The target was a bacterial protein containing a NadR/Ttd14 AAA domain. Its site spanned helices and loops, where hydrophobic side chains lay beside charged ones.

Target sequence: MSNRVVFTGGPGSGKTSVIEFLRQMGYASAPEVGRKVIQTQVESQGTALPWLDKTAFRDEMVLEEIDNYKNFGGTAITFYDRSIIDSYGYSKLERIPISDLLLAKCGELTYCRKVFIFPPWEEIYENDAERKQGFTEAIATYHEMVSAYIKFGYDLIEVPKVSVKERAQFIVSKMSDCFSIA

Starting minibinder, 65 residues: MKSRVKKMFKKIEKKFGVVFAPGIELEIPFDKKLFKKMKKYAKKKGFDSSYFEFDDDVYLILELR

The two are predicted to dock like this:
């Protein structure tokens, strides 16, 4: 069984806050790859950026997720803020052709079968036109991630719309179920 | 010209009381009024500007005209 416990969902769903809370409780986490790629490309004056070359950006995210898989989760439970499966979902959302490497690695790399998905929260978005559009985009991302994880054989557990602490407690409780089958 | 861009980010930080880290990422959500003010300021200083949202982050993009 994999020690790599994945969180997925759309933007603005509170994944990062929950991972930070779990880290403060003493759990390990892998670095988020999208921001890391953007930061690295900006610092190196590279062009693999989502506003310049989405395909190159996706390819860099794939390489970083492969590295994360190698470097994190081999010996202890480790939380992933997205996974290589999210790079597949991003490709579908942005209509980027799926590379042979991405497809192969989505089948090869094995995360914990139970994946936690964070639903979009209407309460997080203010009621104005731009924030309603952002909520619509969060819903679209959520659905693409659902489709991607199901395609590769994962079971999605929806995280309830409750406090950060309560969400972390829910996740720990469900992880117990994942690893108690031994 | 890349040093002029870096200097412009520092001017924007001072003018508007904001922080860009690492380099170009603005750590505020959904404040289009602030972005419009930054854009006007940058244009007066000879820069085209735009912003890009990715996941939970917003990035300011500056290009020398």
């Amino acid at each position: 069984m994999s020690n790599r416990v994945v969180f997925t969902g759309g933007p603005g769903s509170g994944k990062t806050s929950v991972i930070e809370f779990l880290r403060q409780m003493g759990y390990a986490s892998a670095p988020e790859v999208g921001r890391k790629v953007i930061q690295t490309q900006v610092e190196s004056q590279g062009t693999a950026l989502p506003w310049l070359d989405k395909t190159a950006f996706r390819d860099e995210m794939v390489l970083e997720e492969i590295d994360n898989y190698k470097n994190f989760g081999g010996t202890a439970i480790t939380f992933y803020d997205r996974s290589i499966i999210d790079s597949y979902g991003y490709s579908k959302l942005e209509r980027i052709p799926i590379s042979d490497l991405l497809l192969a690695k989505c089948g090869e790399l094995t995360y914990c079968r139970k994946v936690f998905i964070f639903p979009p929260w209407e309460e997080i978005y203010e009621n104005d036109a731009e924030r309603k559009q952002g909520f619509t985009e969060a819903i679209a991302t959520y659905h693409e991630m659902v489709s991607a994880y199901i395609k590769f054989g994962y079971d999605l557990i929806e995280v309830p719309k409750v406090s950060v602490k309560e969400r972390a407690q829910f996740i720990v409780s469900k992880m117990s179920d994942c690893f108690s089958i031994a | 010209m890349k040093s002029r861009v870096k200097k412009m980010f520092k001017k924007i930080e001072k003018k508007f009381g904001v922080v860009f880290a690492p380099g170009i990422e603005l750590e505020i959500p959904f404040d289009k009024k602030l972005f419009k003010k930054m854009k006007k300021y940058a244009k007066k200083k000879g820069f085209d500007s735009s912003y890009f949202e990715f996941d939970d982050d917003v990035y300011l993009i500056l290009e020398l005209r």

Every structure and every shift in binding here was computed, not measured. Each candidate was made from the template, the best design up to that point, and edited positions always belong to the binder.

## Candidate 1

We begin with three aromatic residues on the binder's second and third strands: F to H at position 52, F to L at 54, and Y to Q at 59. Their rings had covered a target patch including I38, P50, W51 and F57.

By the model, this candidate was far less likely to bind. It found no reliable placement, so its contacts could not be read. Smaller or more polar side chains probably covered that greasy surface poorly.

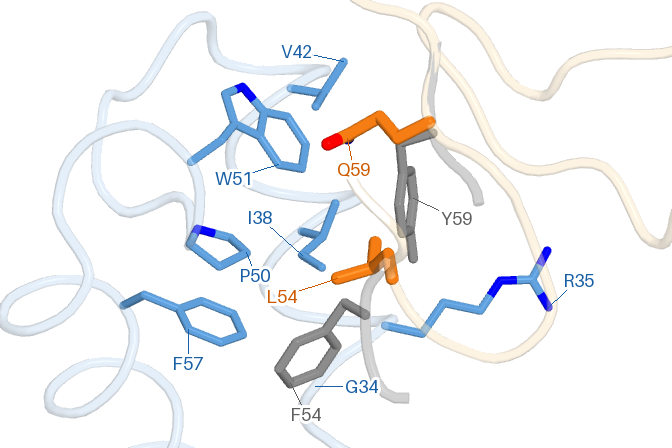
F to L at 54 and Y to Q at 59, overlaid on the template's pose, with old side chains gray, new ones orange, and target residues including I38, W51 and F57 blue. These views use one predicted model apiece and draw its polar contacts as dashes; some don't hold up in repeat predictions, and the text doesn't count them.

## Candidate 2

Next came the loops: P to D at position 22, E to L at 27, and D to N at 55. The proline had rested on target Q39, while the acids paired with target R35 and R82, respectively.

Binding was predicted to be weaker. The binder shifted, its D22 and L27 made little contact, and its N55 hydrogen-bonded to target K15, E32 and R82. Those bonds perhaps could not replace the lost charge pairing.

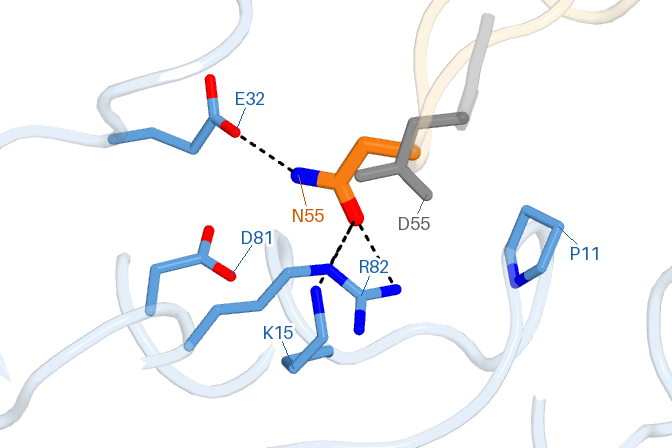
D to N at 55, with target K15, E32 and R82.

## Candidate 3

The edits were K to T at position 2, S to A at 49, and F to Y at 52. The lysine had grazed target Q45; on the second strand, the serine had no steady partner and the phenylalanine lay against target P50 and W51.

This candidate outperformed the start in silico and became the template. Tyrosine kept the ring's packing while adding a hydroxyl, and binder M1 gained packing and a backbone hydrogen bond with target V42. Either change might have helped.

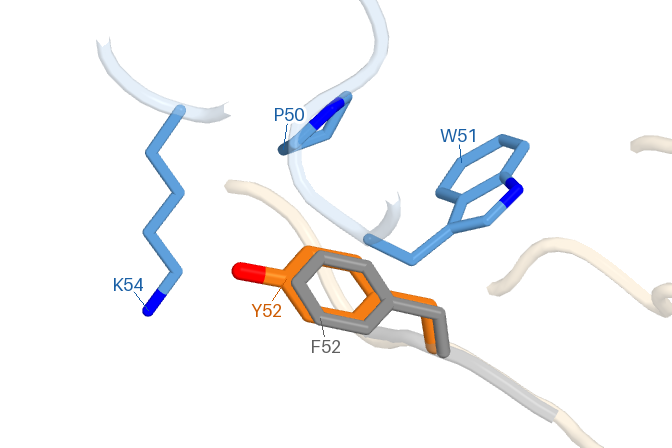
F to Y at 52, with target P50, W51 and K54.

## Candidate 4

Now consider K to T at position 32, D to I at 55, and D to P at 57. From the second helix, a loop and the third strand, the old residues had formed salt bridges with target E130, R82 and R35, respectively.

The edits were predicted to destabilize the complex greatly. The binder moved, its T32 meeting target D128 and its I55 settling on target G34, I38 and F57. The salt bridges were gone, and the new contacts apparently did not compensate.

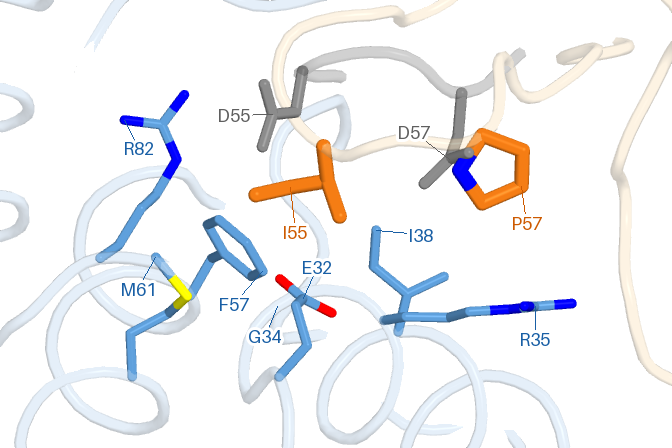
D to I at 55 and D to P at 57, with target R35, I38, F57 and R82.

## Candidate 5

Each strand took an edit: E to A at position 25, Y to D at 52, and I to T at 61. The glutamate had paired with target R35, and the other two had touched target W51.

The candidate underperformed in silico. Binder D52 still reached target W51 but left P50, while the threonine lost contact and the alanine could form no salt bridge. Polar side chains likely suited the tryptophan's broad face less well.

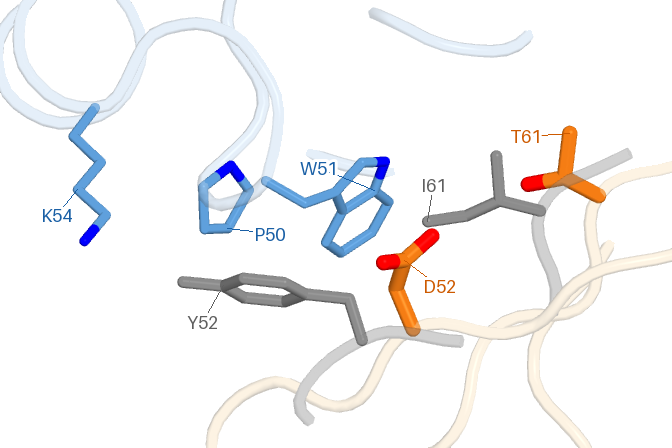
Y to D at 52 and I to T at 61, with target P50 and W51.

## Candidate 6

Here we had I to L at position 12 in the first helix, I to N at 28 in a loop, and K to E at 32. Only the lysine had engaged the target, pairing with its E130.

Tighter binding was predicted, and all three edits were carried forward. Binder E32 traded the salt bridge for a backbone hydrogen bond to target E130. The contacts do not readily explain the gain.

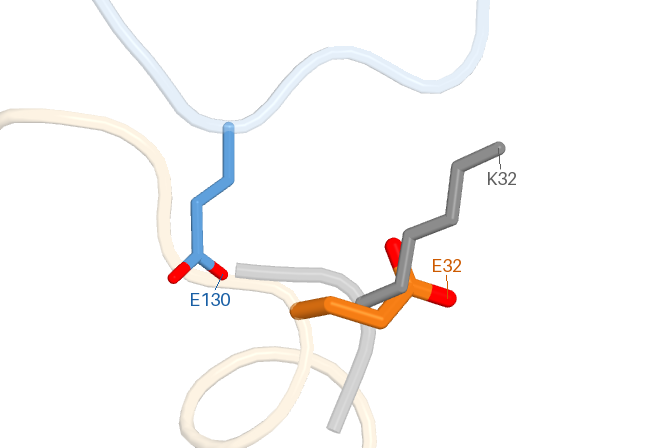
K to E at 32, with target E130.

## Candidate 7

R to E at position 4, in the first helix, came with two loop edits, V to T at 19 and A to D at 21. None of these residues had steadily touched the target in the template.

Predicted binding was essentially unchanged, and the template stayed. The new side chains also found no partners, which probably explains the tolerance.

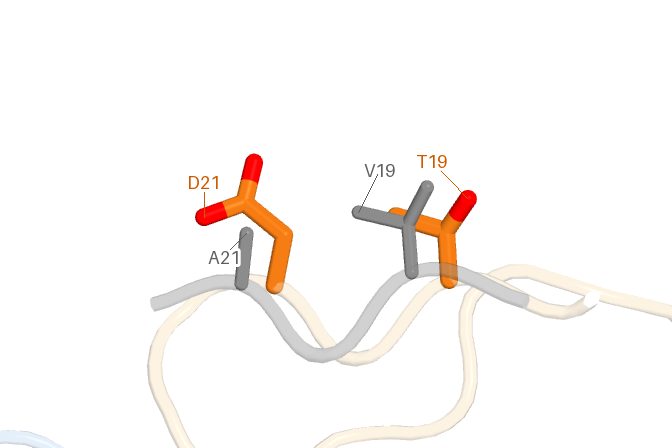
A to D at 21 and V to T at 19, with no target residue near enough to draw.

## Candidate 8

The next set was K to R at position 6, I to G at 24, and L to I at 60. Only binder I24, on the first strand, had made lasting contact, against target V42 and W51.

The set was predicted to boost binding and became the template. Glycine gave up that packing, but binder R6 formed a salt bridge with target E43, which also gained packing and a backbone hydrogen bond from binder M1. This added grip plausibly outweighed the loss.

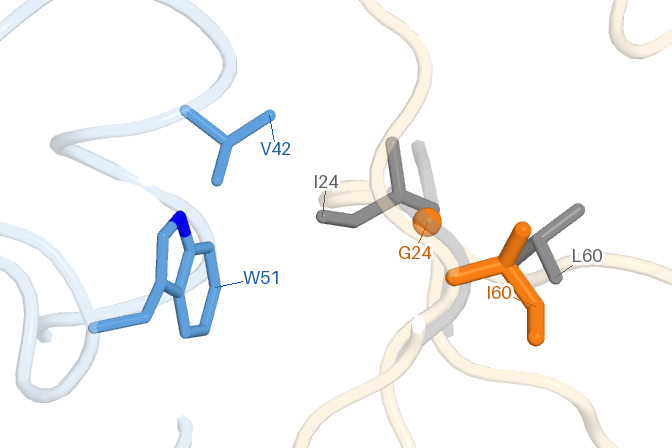
I to G at 24 and L to I at 60, with target V42 and W51.

## Candidate 9

Then came M to F at position 1, T to N at 2, and E to K at 32. The methionine's backbone had bonded to target V42 and E43, the threonine had brushed target Q45, and the glutamate had sat near the like-charged target E130.

The model rated this candidate less likely to bind. Lysine restored the salt bridge, but binder F1 merely leaned on target V42. Losing the terminal backbone bonds may have mattered more.

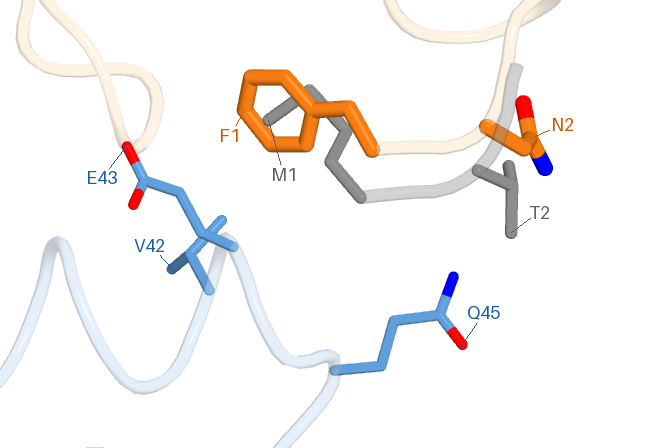
M to F at 1 and T to N at 2, with target V42, E43 and Q45.

## Candidate 10

This one combined F to W at position 30, Y to H at 51, and I to F at 61. The first two had made little or no contact, while the isoleucine had pressed against target W51.

It underperformed badly in silico. Binder F61 only skimmed target L49 and W51, and binder Y52 came off target P50. The larger ring may have fitted poorly, though the other edits could have disturbed the binder's fold.

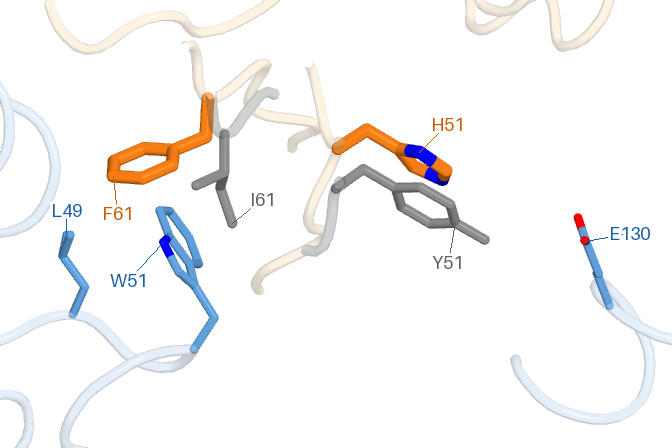
I to F at 61 and Y to H at 51, with target L49, W51 and E130.

## Candidate 11

The third strand received D to S at position 57, Y to I at 59, and I to R at 61. The aspartate had paired with target R35, the tyrosine had covered target I38 and W51, and the isoleucine had shared that tryptophan.

Much weaker binding was predicted. Binder I59 and R61 kept those packing partners, but serine lost the salt bridge, and binder F54 left target Y90. Removing an acid and putting a charge against a hydrophobic patch were both plausible costs.

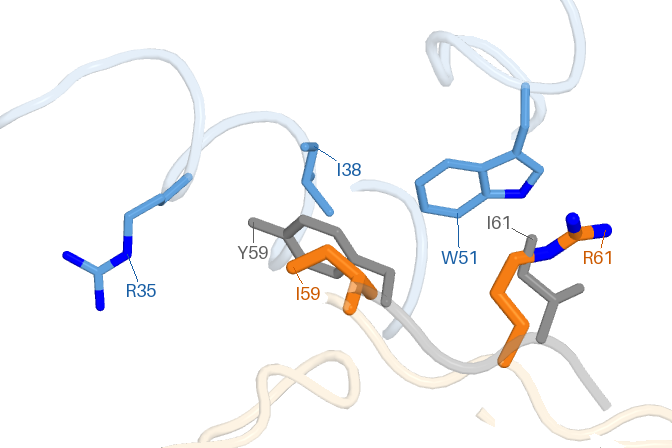
Y to I at 59 and I to R at 61, with target R35, I38 and W51.

## Candidate 12

Take M to W at position 1, R to A at 6, and E to K at 25. The methionine had made its backbone bonds, while the arginine and glutamate had paired with target E43 and R35.

These edits were predicted to diminish binding sharply. Tryptophan preserved the backbone bonds, but both salt bridges vanished. Binder K25 now put a positive charge beside target R35, probably adding repulsion.

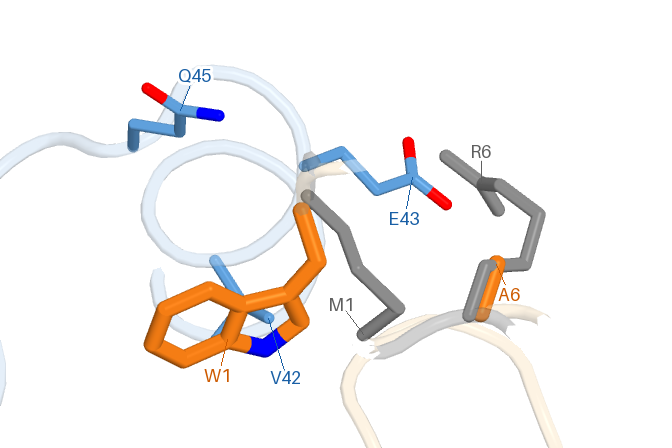
M to W at 1 and R to A at 6, with target V42, E43 and Q45.

## Candidate 13

We turn to T to Q at position 2, E to Y at 25, and Y to V at 59. On the target, the old residues had respectively grazed Q45, paired with R35, and covered I38 and W51.

A less stable complex was predicted. Binder Q2 took over hydrogen bonding to target V42 and E43, and binder Y25 lay along target R35, whose salt bridge passed to binder E27. Valine no longer reached target I38, suggesting it was too short.

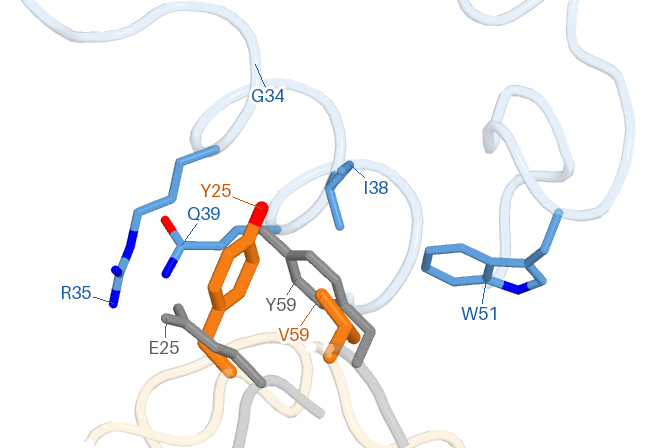
E to Y at 25 and Y to V at 59, with target R35, I38, Q39 and W51.

## Candidate 14

Around the first strand came G to Y at position 23, E to A at 25, and L to G at 26. Only the glutamate had held a firm contact, with target R35.

By the model, binding became far less likely. Binder Y23 settled against target Q39 and V42, but alanine lost the salt bridge. A flexible glycine may also have loosened the strand.

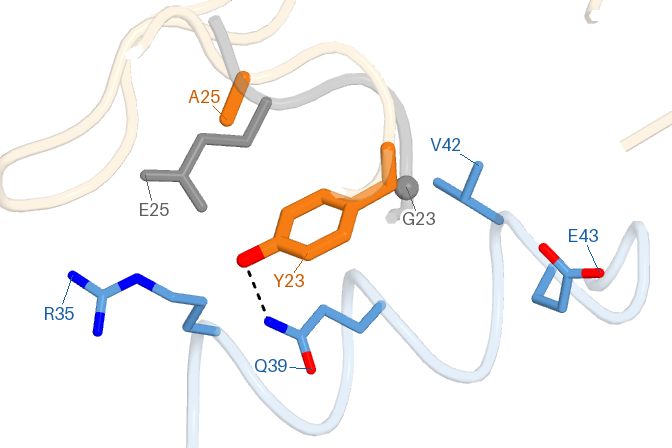
G to Y at 23 and E to A at 25, with target R35, Q39 and V42.

## Candidate 15

These edits were M to I at position 1, F to K at 30, and F to V at 54. The methionine had bonded to target V42 and E43, binder F30 had no steady partner, and binder F54 had nestled among target G34, I38, P50, F57, M61 and Y90.

The candidate heavily underperformed in silico. Valine retained only target I38, the binder shifted, and its hold on target E43 slipped. Valine was probably too small for the pocket, although it was not tested alone.

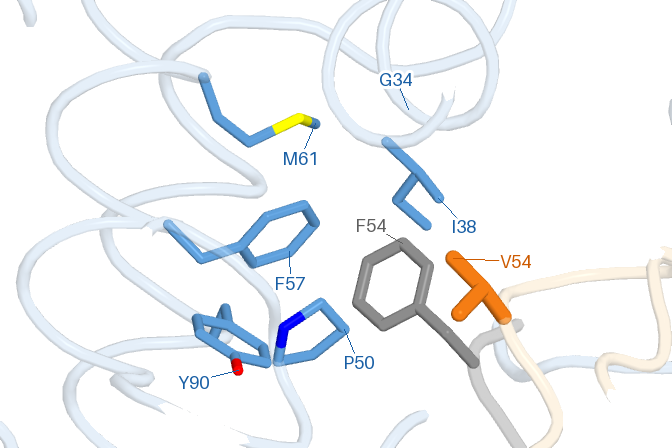
F to V at 54, with target G34, I38, P50, F57, M61 and Y90.

## What the predictions favored

The best design was candidate 8, which also carried the edits of candidates 3 and 6. It was predicted, with a confidently modelled interface, to bind far more tightly than the start.

Final sequence: MTSRVRKMFKKLEKKFGVVFAPGGELENPFDEKLFKKMKKYAKKKGFDASYYEFDDDVYIILELR

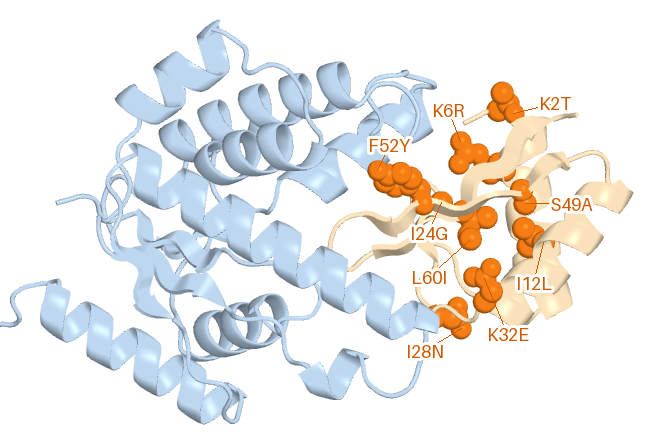
The final complex, with the target pale blue, the binder pale orange, and side chains differing from the start as orange spheres.

Because edits came in threes, lessons about single positions remain inferences. The predictions favored a hydrophobic center on the binder: F54 filling the pocket, aromatic rings at 52 and 59, and isoleucine at 61 against target W51. Around it, they favored binder acids at 25 and 57 for target R35 and at 55 for target R82, with binder R6 and the backbone of M1 holding target E43. A salt bridge to target E130 appeared dispensable.

What they suggested avoiding was shrinking the central rings, placing polar or charged side chains against target W51, and removing or reversing the acids facing the target's arginines.